Biochemist: The target is phosphopantothenoylcysteine decarboxylase from Pentapetalae, possibly only one domain of it. The starting binder is a nanobody, and both chains are numbered sequentially.
Target sequence: MASAETAGTERGLLPTNGAPRKPRILLAASGSVAAIKFANLCHCFSEWAEVKAVATKASLHFIDRASLPRDVVLYTDEDEWSSWSKIGDSVLHIELRRWADIMIIAPLSANTLGKIAGGLCDNLLTCIVRAWDYTKPLFVAPAMNTFMWNNPFTERHLMTVDELGISLIPPVSKRLACGDYGNGAMAEPSHIYSTVRLFYESRVQAGSSNF
Starting binder sequence: QVQLQESGGGLVAAGGSLRLSCAASGNVSSIRRMGWYRQAPGKERELVASINKGGVTRYADSVKGRFTISRDNAKNTVYLAMASLKPEDTAVYYCAAAVSILKAVVDFFPESYDYWGQGTQVTVSS

Predicted starting complex, target first:
């Protein structure tokens, strides 16, 4: 992004040094068929924010990379290895956690939920979370089939991540092609976008500084 | 199955301090988050502060640095210490508890809370 500032931000007592910069949103996808909606999420947030993306190997199966916004960089596990060549070079997962104001994992697969709840960090996404600064918001939108959603581990893991301060955007019930209801479908991209934006704007409207 | 009882409200001069208490009873082990909301006349109910089971706190920006939420797990009680009070802090203050993990997504939405107290009035005179 060429500019970090947004025009038209309204505050009561604004800092004397100008308008706040655009929020920096780190969007991440893990291995769920809901990742077919990931490009739509990137487009939604790019209208409002500076966006960088992360994808697990499994999620790449579902992401149409050609449909991503032109200004959104998608990072993968191979990028972490290729970005480091000697002692003193930047570590990608540390750079991304420093850059981000907000992280959003959508879709959050059952597997990645379990890794996060257990403190595992075996890929770029989970390393970012393992190093996350919890003074910054971290949202997750779970996406998994009904049987995984109803598994007792799912509730246990959701409770664990809630205690860490991770904010859950709950899945929805959807009518499936077979006519039954599925309970683990990812929240719609527009709902994820509006939820995160309302949260961010509510905190900013009270006069806090983004310096 | 959870009952919440607020106390500690009252009249205080601007610049003064108050401490609100919220005692929880019933199925208290099921509580995932507790929070304080306030509502001034003619306004929507708004989040003041929340604390979850892990001790993670969140504050509305309008009260950050002046108010402190804390929890005494032995007494199943949550406190709101309010300092440097302003006339704008005048409102009915409500204690709220979230039990369902699926409702406790965003602290700023009152729909995230399953149980509410009856409220305690805080009035800050200029």
């Amino acid at each position: 992004m060429a500019s970090a500032e947004t025009a038209g931000t309204e505050r009561g007592l604004l800092p004397t040094n100008g308008a706040p910069r655009k929020p920096r949103i780190l969007l991440a996808a893990s291995g769920s068929v809901a990742a077919i909606k990931f490009a739509n999420l990137c487009h939604c947030f790019s209208e409002w924010a500076e966006v960088k993306a992360v994808a697990t190997k499994a999620s790449l199966h579902f992401i149409d990379r050609a449909s991503l916004p032109r200004d959104v960089v998608l990072y993968t596990d191979e990028d972490e290895w290729s970005s480091w060549s000697k002692i003193g070079d930047s570590v990608l997962h540390i750079e991304l956690r420093r850059w981000a104001d907000i992280m959003i994992i959508a879709p959050l697969s059952a597997n990645t939920l379990g890794k996060i709840a257990g403190g595992l960090c075996d890929n770029l996404l989970t390393c970012i979370v393992r190093a996350w600064d919890y003074t910054k918001p971290l949202f997750v939108a779970p996406a998994m089939n009904t049987f995984m959603w109803n598994n007792p581990f799912t509730e246990r893991h959701l409770m664990t991540v809630d205690e860490l301060g991770i904010s859950l955007i709950p899945p929805v019930s959807k009518r499936l092609a077979c006519g039954d209801y599925g309970n683990g479908a990812m929240a719609e991209p527009s709902h994820i976008y509006s939820t995160v934006r309302l949260f961010y704007e509510s905190r900013v409207q009270a006069g806090s500084s983004n310096f | 199955q959870v009952q919440l009882q607020e106390s500690g409200g009252g009249l205080v001069a601007a610049g003064g301090s108050l401490r609100l208490s919220c005692a929880a009873s019933g199925n208290v082990s099921s509580i995932r988050r507790m929070g304080w909301y306030r509502q001034a006349p003619g306004k929507e109910r708004e989040l003041v502060a929340s604390i979850n089971k892990g001790g993670v706190t969140r504050y509305a920006d309008s009260v950050k640095g002046r108010f402190t939420i804390s929890r005494d797990n032995a007494k199943n009680t949550v406190y709101l210490a309010m300092a440097s009070l302003k006339p704008e802090d005048t409102a009915v203050y409500y204690c709220a508890a979230a039990v369902s993990i699926l409702k406790a997504v965003v602290d700023f939405f009152p729909e995230s809370y399953d149980y509410w107290g009856q409220g305690t009035q805080v009035t800050v005179s200029s």
Structures and outcomes alike are computed, not measured: binding is judged from modelled complexes and the scores of their interfaces.

Biochemist: The first trial makes two substitutions in the starting design, which serves as the baseline: Gly54Ala + Leu102Gly. Position 54 is in CDR2 and 102 in CDR3. What happens?

Structural biologist: Predicted affinity decreases sharply, so the baseline stands. In the baseline, Leu102 packs against the target's Trp149. Gly102 loses that contact and only grazes Leu168 and Pro170. Residue 54 grazes the target's Glu163 before and after, while Val56 of the binder loses its packing on Gly165. A likely contributor is the loss of a nonpolar side chain beside Trp149, though the pair was tested together.

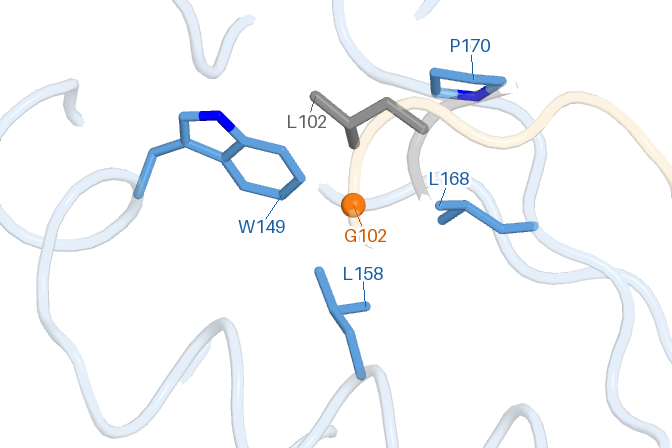
Leu102Gly in close-up, with the old side chain in gray, the new one in orange and target residues Trp149, Leu158, Leu168 and Pro170 in blue. The close-ups each come from a single predicted structure, whose polar contacts are dashed; the text goes by what most predictions agree on, which may be fewer bonds.

Biochemist: The next trial stays in CDR3 with Ile101Phe + Phe108Tyr. One substitution brings in an aromatic ring, and the other adds a hydroxyl to one.

Structural biologist: Here predicted affinity decreases, and neither substitution is kept. Ile101 packs on the target's Leu158 and Asp162; Phe101 holds both and adds Met159 and Leu168. Phe108 touches Phe199 and Ser202, whereas Tyr108 keeps only Ser202. More contact at 101 evidently does not rescue the pair. The added polar hydroxyl at 108, next to a largely nonpolar patch, may be part of the cost.

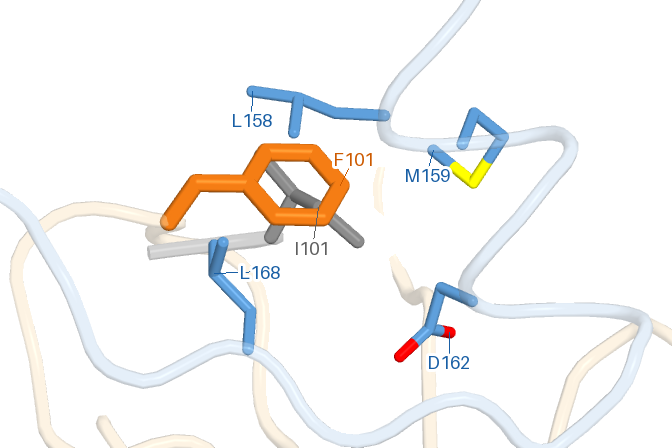
Ile101Phe in close-up, with target residues Leu158, Met159, Asp162 and Leu168.

Biochemist: Phe108Tyr returns in the following trial with a different partner, Lys53Glu in CDR2, which reverses a charge.

Structural biologist: The baseline holds again, because predicted affinity decreases by a large margin. Lys53 packs on Glu163 of the target in the baseline. With the pair in place, the model no longer settles on a reliable placement, so the new contacts cannot be read. Glu53 would put a negative charge near the negative Glu163, and that repulsion is a plausible cause.

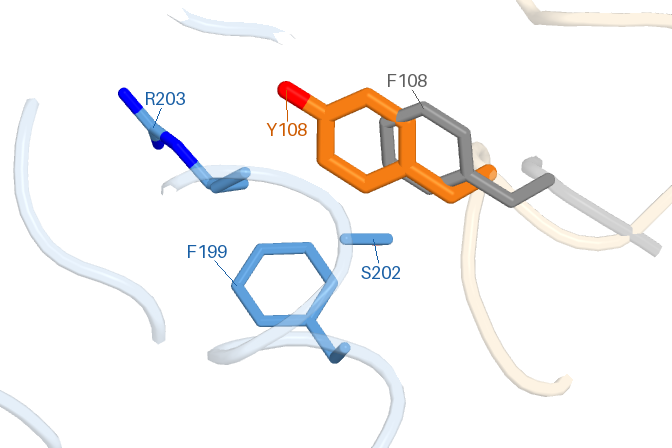
Phe108Tyr in close-up, with target residues Phe199, Ser202 and Arg203.

Biochemist: Now Asn52Ser + Ile101Asp. The first shortens a polar CDR2 side chain; the second puts a negative charge in CDR3.

Structural biologist: Predicted affinity decreases sharply, and both substitutions are dropped. In the baseline, the Asn52 side chain hydrogen-bonds to the backbone of the target's Asp162, and Ile101 packs on Leu158 and Asp162. The modelled complex again becomes too uncertain for its contacts to be trusted. Asp101 would sit near a target residue of the same charge, which probably hurts.

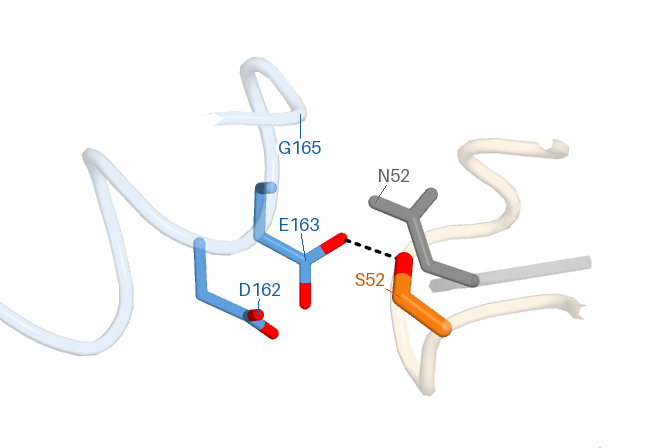
Asn52Ser in close-up, with target residues Asp162, Glu163 and Gly165.

Biochemist: The next trial revisits two CDR3 positions with leucine at each: Ile101Leu + Phe108Leu.

Structural biologist: Predicted affinity increases, and both leucines enter the baseline. Leu101 packs on Leu158, Met159, Asp162 and Leu168, where Ile101 reached only Leu158 and Asp162. Leu108 keeps Ser202 but loses Phe199. Elsewhere, Arg58 gains packing on Val204. Phe101 made the same contacts as Leu101 in a pair that did worse, so contacts alone do not explain the gain; a flexible, nonaromatic side chain may simply fit better at 101.

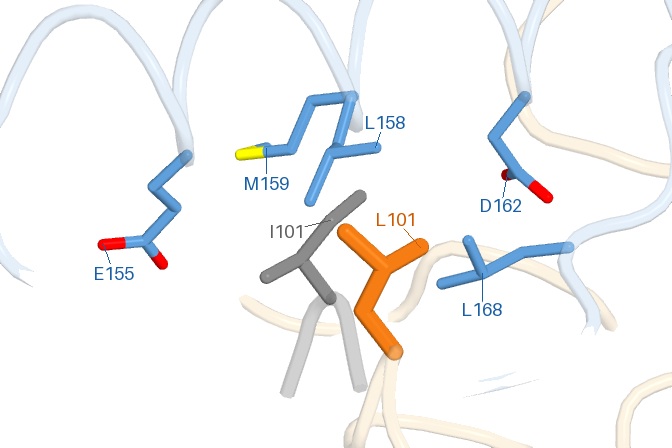
Ile101Leu in close-up, with target residues Glu155, Leu158, Met159, Asp162 and Leu168.

Biochemist: With those leucines in place, Gly55His + Val56Gln changes two neighbours in CDR2.

Structural biologist: Predicted affinity decreases, so Gly55 and Val56 stay. Gly55 only grazes the target's Asn210, and His55 makes no steady contact at all. Val56 packs on Gly165; Gln56 does too, and also reaches Leu164. These contacts do not explain the decline.

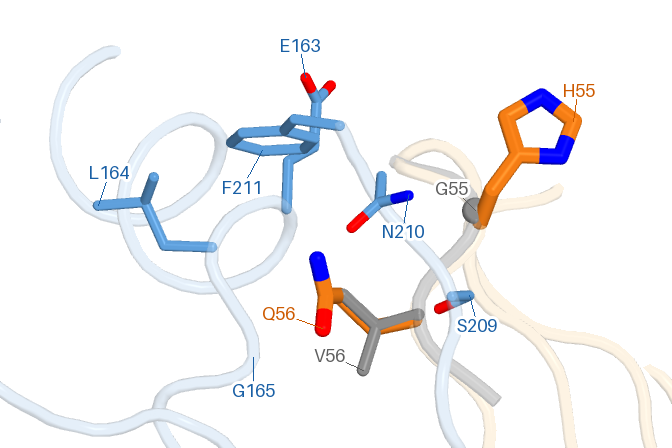
Val56Gln and Gly55His in close-up, with target residues Glu163, Leu164, Gly165, Ser209, Asn210 and Phe211.

Biochemist: What about Ile51Met + Gly54Phe, also in CDR2? The second replaces the smallest residue with a large aromatic one.

Structural biologist: That pair costs a great deal: predicted affinity decreases sharply, and the baseline is unchanged. Ile51 has no steady contact with the target beforehand, and Gly54 grazes Glu163 and Phe211. Afterwards the binder's placement is unreliable, so no new contacts can be read. The bulk of Phe54 may be hard to accommodate, but the two substitutions are not separated.

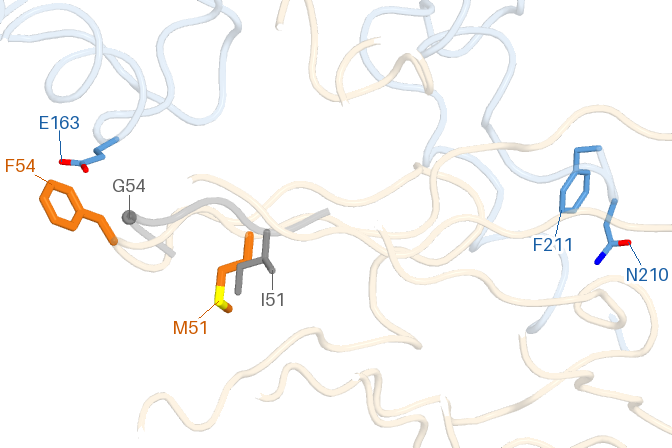
Gly54Phe and Ile51Met in close-up, with target residues Glu163, Asn210 and Phe211.

Biochemist: Back in CDR3, Leu102Lys + Val105Ser swaps two nonpolar side chains for polar ones.

Structural biologist: Predicted affinity increases, and both join the baseline. Lys102 still packs on Trp149, adds Leu158, and its side chain hydrogen-bonds to the Trp149 backbone. Val105 had packed on Leu168, Ile169 and Pro170. Ser105 trades that for two hydrogen bonds to the backbone of Leu168, one from its own backbone and one from its side chain. Nearby, Ala104 gains Pro170 and Val106 gains Phe139, while Asp61 loses a backbone-to-backbone bond with Arg203. The new polar contacts plausibly outweigh the lost packing.

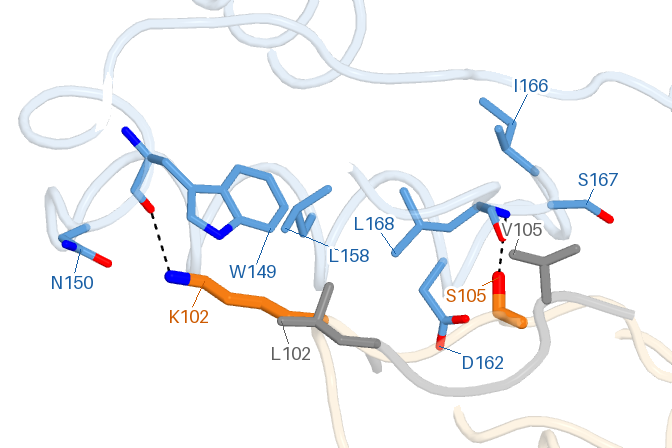
Val105Ser and Leu102Lys in close-up, with target residues Trp149, Asn150, Leu158, Asp162, Ile166, Ser167 and Leu168.

Biochemist: Arg32Lys + Ser105Gln comes next. It keeps the positive charge in CDR1 and lengthens the new polar residue in CDR3.

Structural biologist: Predicted affinity decreases sharply, leaving Arg32 and Ser105 in place. In this baseline model, Arg32 forms a salt bridge with Asp162; Lys32 packs on Met159 instead. Gln105 packs on Leu168 but loses both of serine's hydrogen bonds to it. Glutamine is polar too, so its greater size may be what disrupts them.

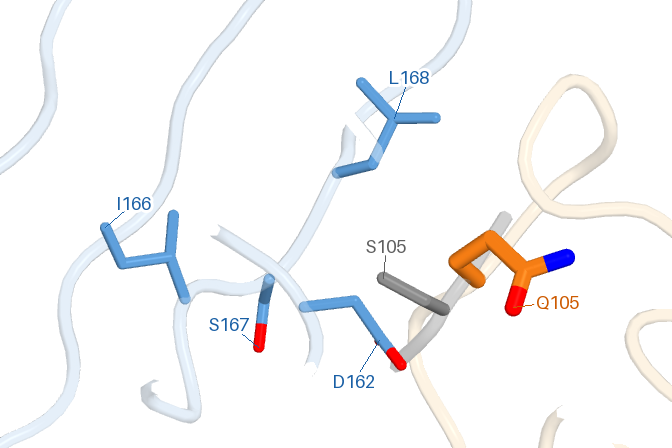
Ser105Gln in close-up, with target residues Asp162, Ile166, Ser167 and Leu168.

Biochemist: In CDR2, the next trial is Arg58Tyr + Tyr59Phe.

Structural biologist: Neither is kept, since predicted affinity decreases by a large margin. The Arg58 side chain hydrogen-bonds to the Gly165 backbone and packs on Val204; Tyr58 packs on Phe199 instead. Tyr59 had a backbone-to-backbone bond with Gln205 and packed on Gly207, but Phe59 has no steady contact. Leu47 also loses Val204, and Ala104 loses Pro170. Asn52 gains packing on Glu163 and a side-chain bond to its backbone, evidently not enough. Losing arginine's hydrogen bond is one likely cost.

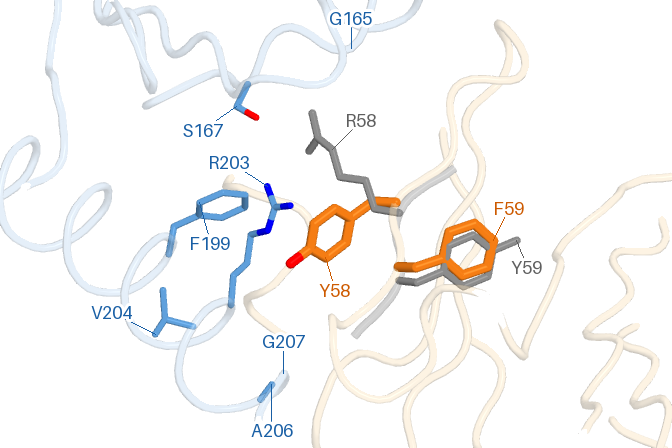
Arg58Tyr and Tyr59Phe in close-up, with target residues Gly165, Ser167, Phe199, Arg203, Val204, Ala206 and Gly207.

Biochemist: Arg58 is tested again, this time against a nonpolar residue: Gly55Ser + Arg58Ile.

Structural biologist: Once more predicted affinity decreases sharply, and the baseline stays put. Ile58 keeps the packing on Val204 but loses the hydrogen bond to the Gly165 backbone, which its side chain cannot make. That loss probably matters. Ser55 gains a backbone-to-backbone bond with Ser209, and the Asn52 side chain gains one to the backbone of Glu163. Against this, Tyr59 loses Gly207, Ala104 loses Pro170, and the binder's Asp107 ends up near the like-charged Asp162.

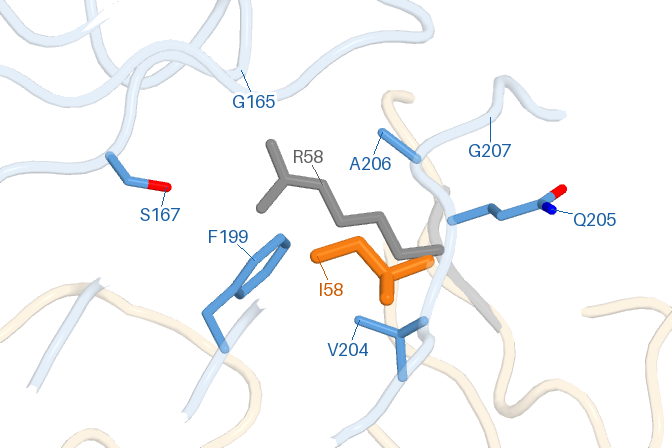
Arg58Ile in close-up, with target residues Gly165, Ser167, Phe199, Val204, Gln205, Ala206 and Gly207.

Biochemist: Next is Asn52Arg + Ser100Asn, which places a long, positively charged side chain in CDR2 and a slightly larger polar one in CDR3.

Structural biologist: Predicted affinity increases, and both substitutions are carried forward. Asn52 made one side-chain hydrogen bond, to the Asp162 backbone. Arg52 keeps it, adds another to the Ile166 backbone, forms a salt bridge with Asp162 and packs on Gly165. Residue 100 has no steady contact before or after. Asp61 also gains a hydrogen bond to Gln205, and Val106 gains Thr195. Pairing a positive charge with Asp162 is the likeliest source of the gain, though no trial isolates it.

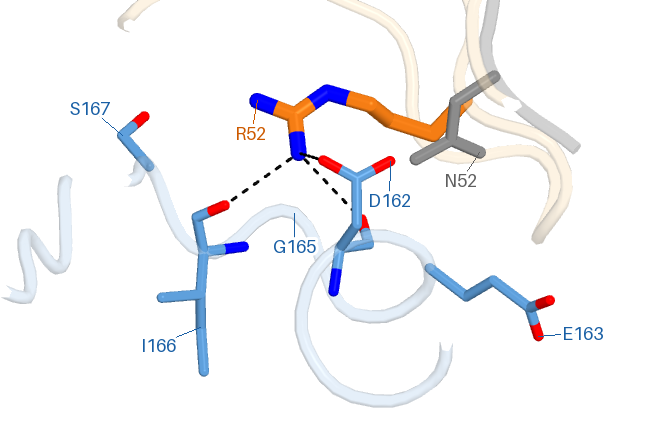
Asn52Arg in close-up, with target residues Asp162, Glu163, Gly165, Ile166 and Ser167.

Biochemist: Does the improved baseline accept Arg32Phe + Gly54Asn, in CDR1 and CDR2?

Structural biologist: Predicted affinity decreases sharply, so neither is adopted. Locally the contacts look fuller: Phe32 packs on Asp162 as well as Met159, and Asn54 packs on Glu163, which Gly54 only grazed. But the whole binder shifts. Arg52 loses Gly165 and its bond to the Ile166 backbone, turning partly to Glu163, and Leu47 loses Val204. The weakened Arg52 contacts may contribute to the decline.

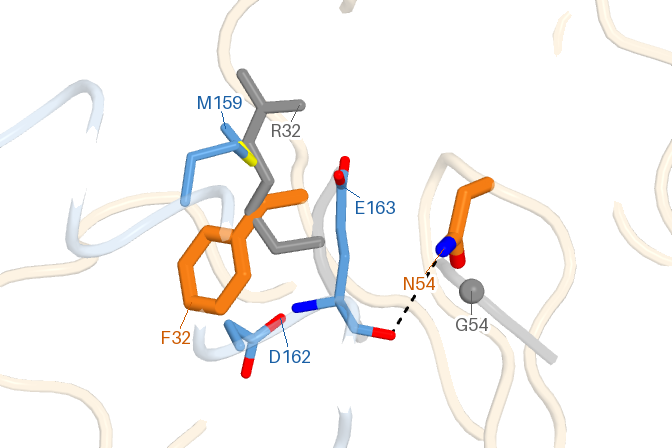
Arg32Phe and Gly54Asn in close-up, with target residues Met159, Asp162 and Glu163.

Biochemist: The following trial introduces two tyrosines, Arg33Tyr in CDR1 + Leu101Tyr in CDR3.

Structural biologist: Predicted affinity decreases, and the baseline keeps Arg33 and Leu101. Arg33 packs on Asp162 and forms a salt bridge with it; Tyr33 retains only the packing. Tyr101 gains packing and a hydrogen bond with Glu155 and still touches Leu158 and Met159, but loses Asp162. Val106 also loses Thr195, and Leu108 loses Leu198. As with Phe101, a large aromatic ring may suit position 101 poorly.

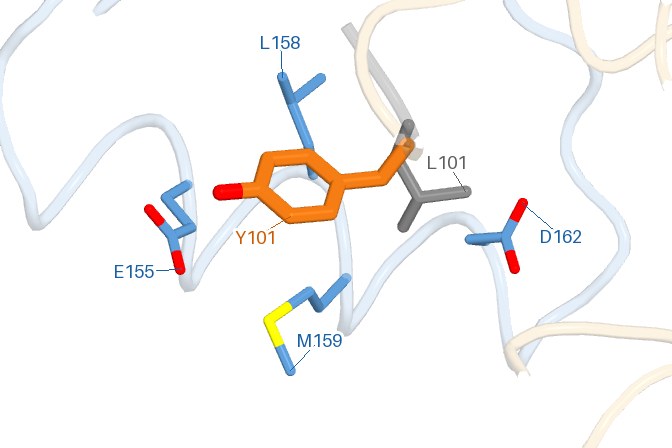
Leu101Tyr in close-up, with target residues Glu155, Leu158, Met159 and Asp162.

Biochemist: Now Lys102Ile + Phe109Thr in CDR3, which removes a charge at one site and an aromatic ring at the other.

Structural biologist: The result is a sharp decrease in predicted affinity, and no change to the baseline. Ile102 still packs on Trp149 but loses Leu158 and the hydrogen bond to the Trp149 backbone. Phe109 packs on Thr195 and Leu198; Thr109 touches nothing steadily. Ser105 loses its side-chain bond to Leu168, and Val106 loses Thr195. Asp61 regains its backbone bond with Arg203. The smaller threonine probably leaves a nonpolar contact unfilled.

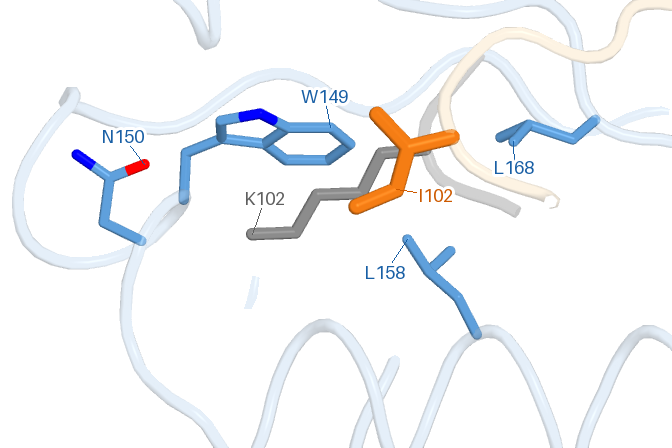
Lys102Ile in close-up, with target residues Trp149, Asn150, Leu158 and Leu168.

Biochemist: Arg52Leu + Phe109Gln tests the new arginine against a nonpolar residue and puts a polar one at 109.

Structural biologist: Predicted affinity decreases sharply, and both originals remain. The baseline has Arg52 bound to Asp162 and Ile166 and packed on Gly165, with Phe109 against Thr195 and Leu198. The altered design has no dependable placement, so its contacts say nothing useful. Leucine cannot pair its side chain with the charge of Asp162, a plausible part of the loss.

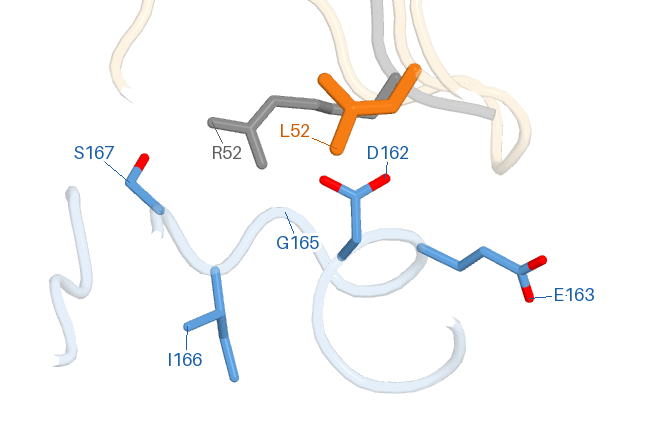
Arg52Leu in close-up, with target residues Asp162, Glu163, Gly165, Ile166 and Ser167.

Biochemist: Two trims to serine follow: Arg33Ser in CDR1 + Thr57Ser in CDR2.

Structural biologist: Predicted affinity is essentially unchanged, so the baseline is retained. Ser33 makes no steady contact, losing the salt bridge with Asp162. However, neighbouring Arg32 now packs on Asp162 and forms a salt bridge there, which may compensate. Ser57 keeps the backbone-to-backbone bond with Gly207 that Thr57 made.

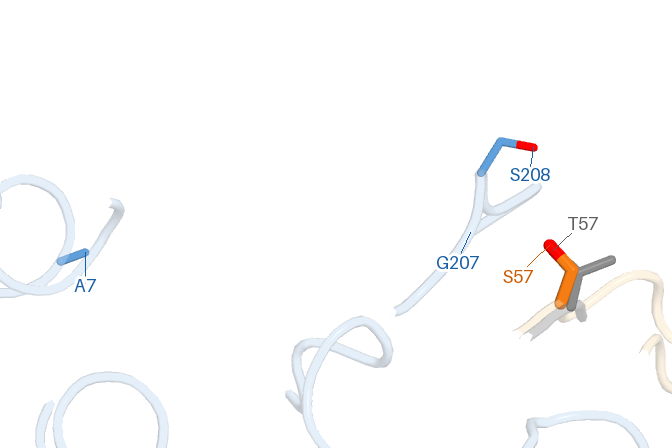
Thr57Ser in close-up, with target residues Ala7, Gly207 and Ser208.

Biochemist: What if position 52 goes back to its starting residue, in Arg52Asn + Arg58Tyr?

Structural biologist: Predicted affinity decreases sharply, and both arginines stay. Asn52 keeps only the side-chain bond to the Asp162 backbone. Tyr58 packs on Arg203, giving up Gly165 and Val204. The binder shifts: Arg32 gains a salt bridge with Asp162 and Asp61 packs on Ala206, but Leu47 loses Val204, and Thr57 and Tyr59 lose their backbone bonds to Gly207 and Gln205. Fewer charged and polar contacts from the two positions probably explain much of this, without showing which matters more.

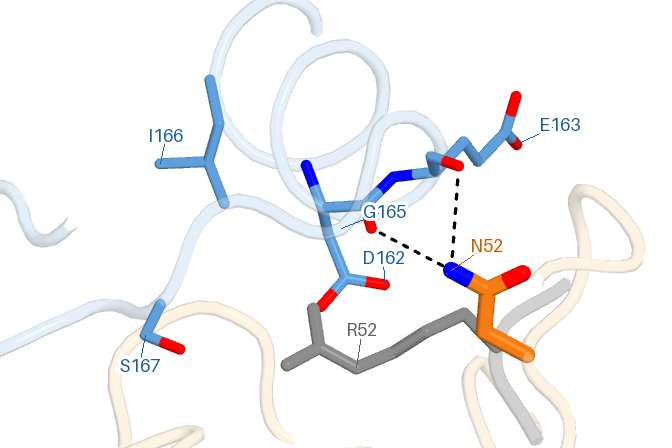
Arg52Asn in close-up, with target residues Asp162, Glu163, Gly165, Ile166 and Ser167.

Biochemist: Which design is best overall, and how does it differ from the start?

Structural biologist: It is the baseline set by Asn52Arg + Ser100Asn, which also carries Ile101Leu, Phe108Leu, Leu102Lys and Val105Ser. Its predicted affinity is far higher than the starting design's.
Best binder sequence: QVQLQESGGGLVAAGGSLRLSCAASGNVSSIRRMGWYRQAPGKERELVASIRKGGVTRYADSVKGRFTISRDNAKNTVYLAMASLKPEDTAVYYCAAAVNLKKASVDLFPESYDYWGQGTQVTVSS

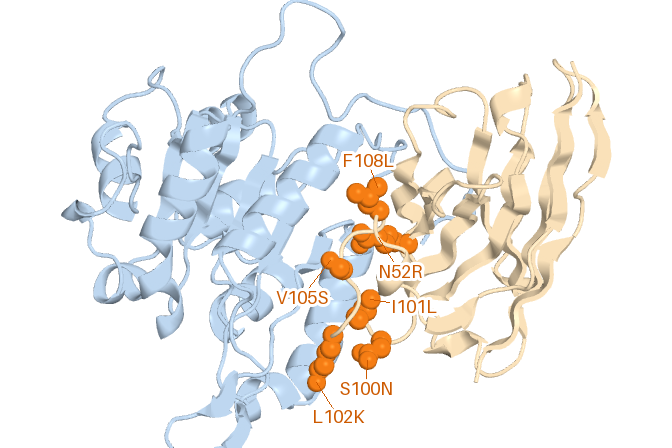
The whole final complex, with the target in pale blue, the binder in pale orange and the side chains that differ from the start as orange spheres.

Biochemist: What, then, does this target want from a binder?

Structural biologist: The predictions favor positive charge facing Asp162. Arginine at 52 looks best there; serine, leucine and a return to asparagine all accompany sharp losses. Arg32 is also worth keeping, as lysine and phenylalanine both come with declines, while Arg33 seems dispensable when Arg32 can take over. Arg58 should stay: tyrosine, twice, and isoleucine all lose its bond to Gly165. At 53, a negative charge near Glu163 is best avoided.

In CDR3, position 101 favors leucine over aromatic or acidic residues. Position 102 favors lysine, which combines packing on Trp149 with a hydrogen bond; glycine and isoleucine fare badly. Position 105 favors small, polar serine over the longer glutamine. Leucine suits 108 better than tyrosine, and Phe109 should remain large and nonpolar. Val106 fills the pocket by Phe139, Thr195 and Phe199, but was never varied.

In CDR2, Gly54, Gly55 and Val56 are safest left alone, as is Tyr59, whose backbone bonds to Gln205. Every trial changed two residues at once, so these are preferences with shared credit, not proven single effects.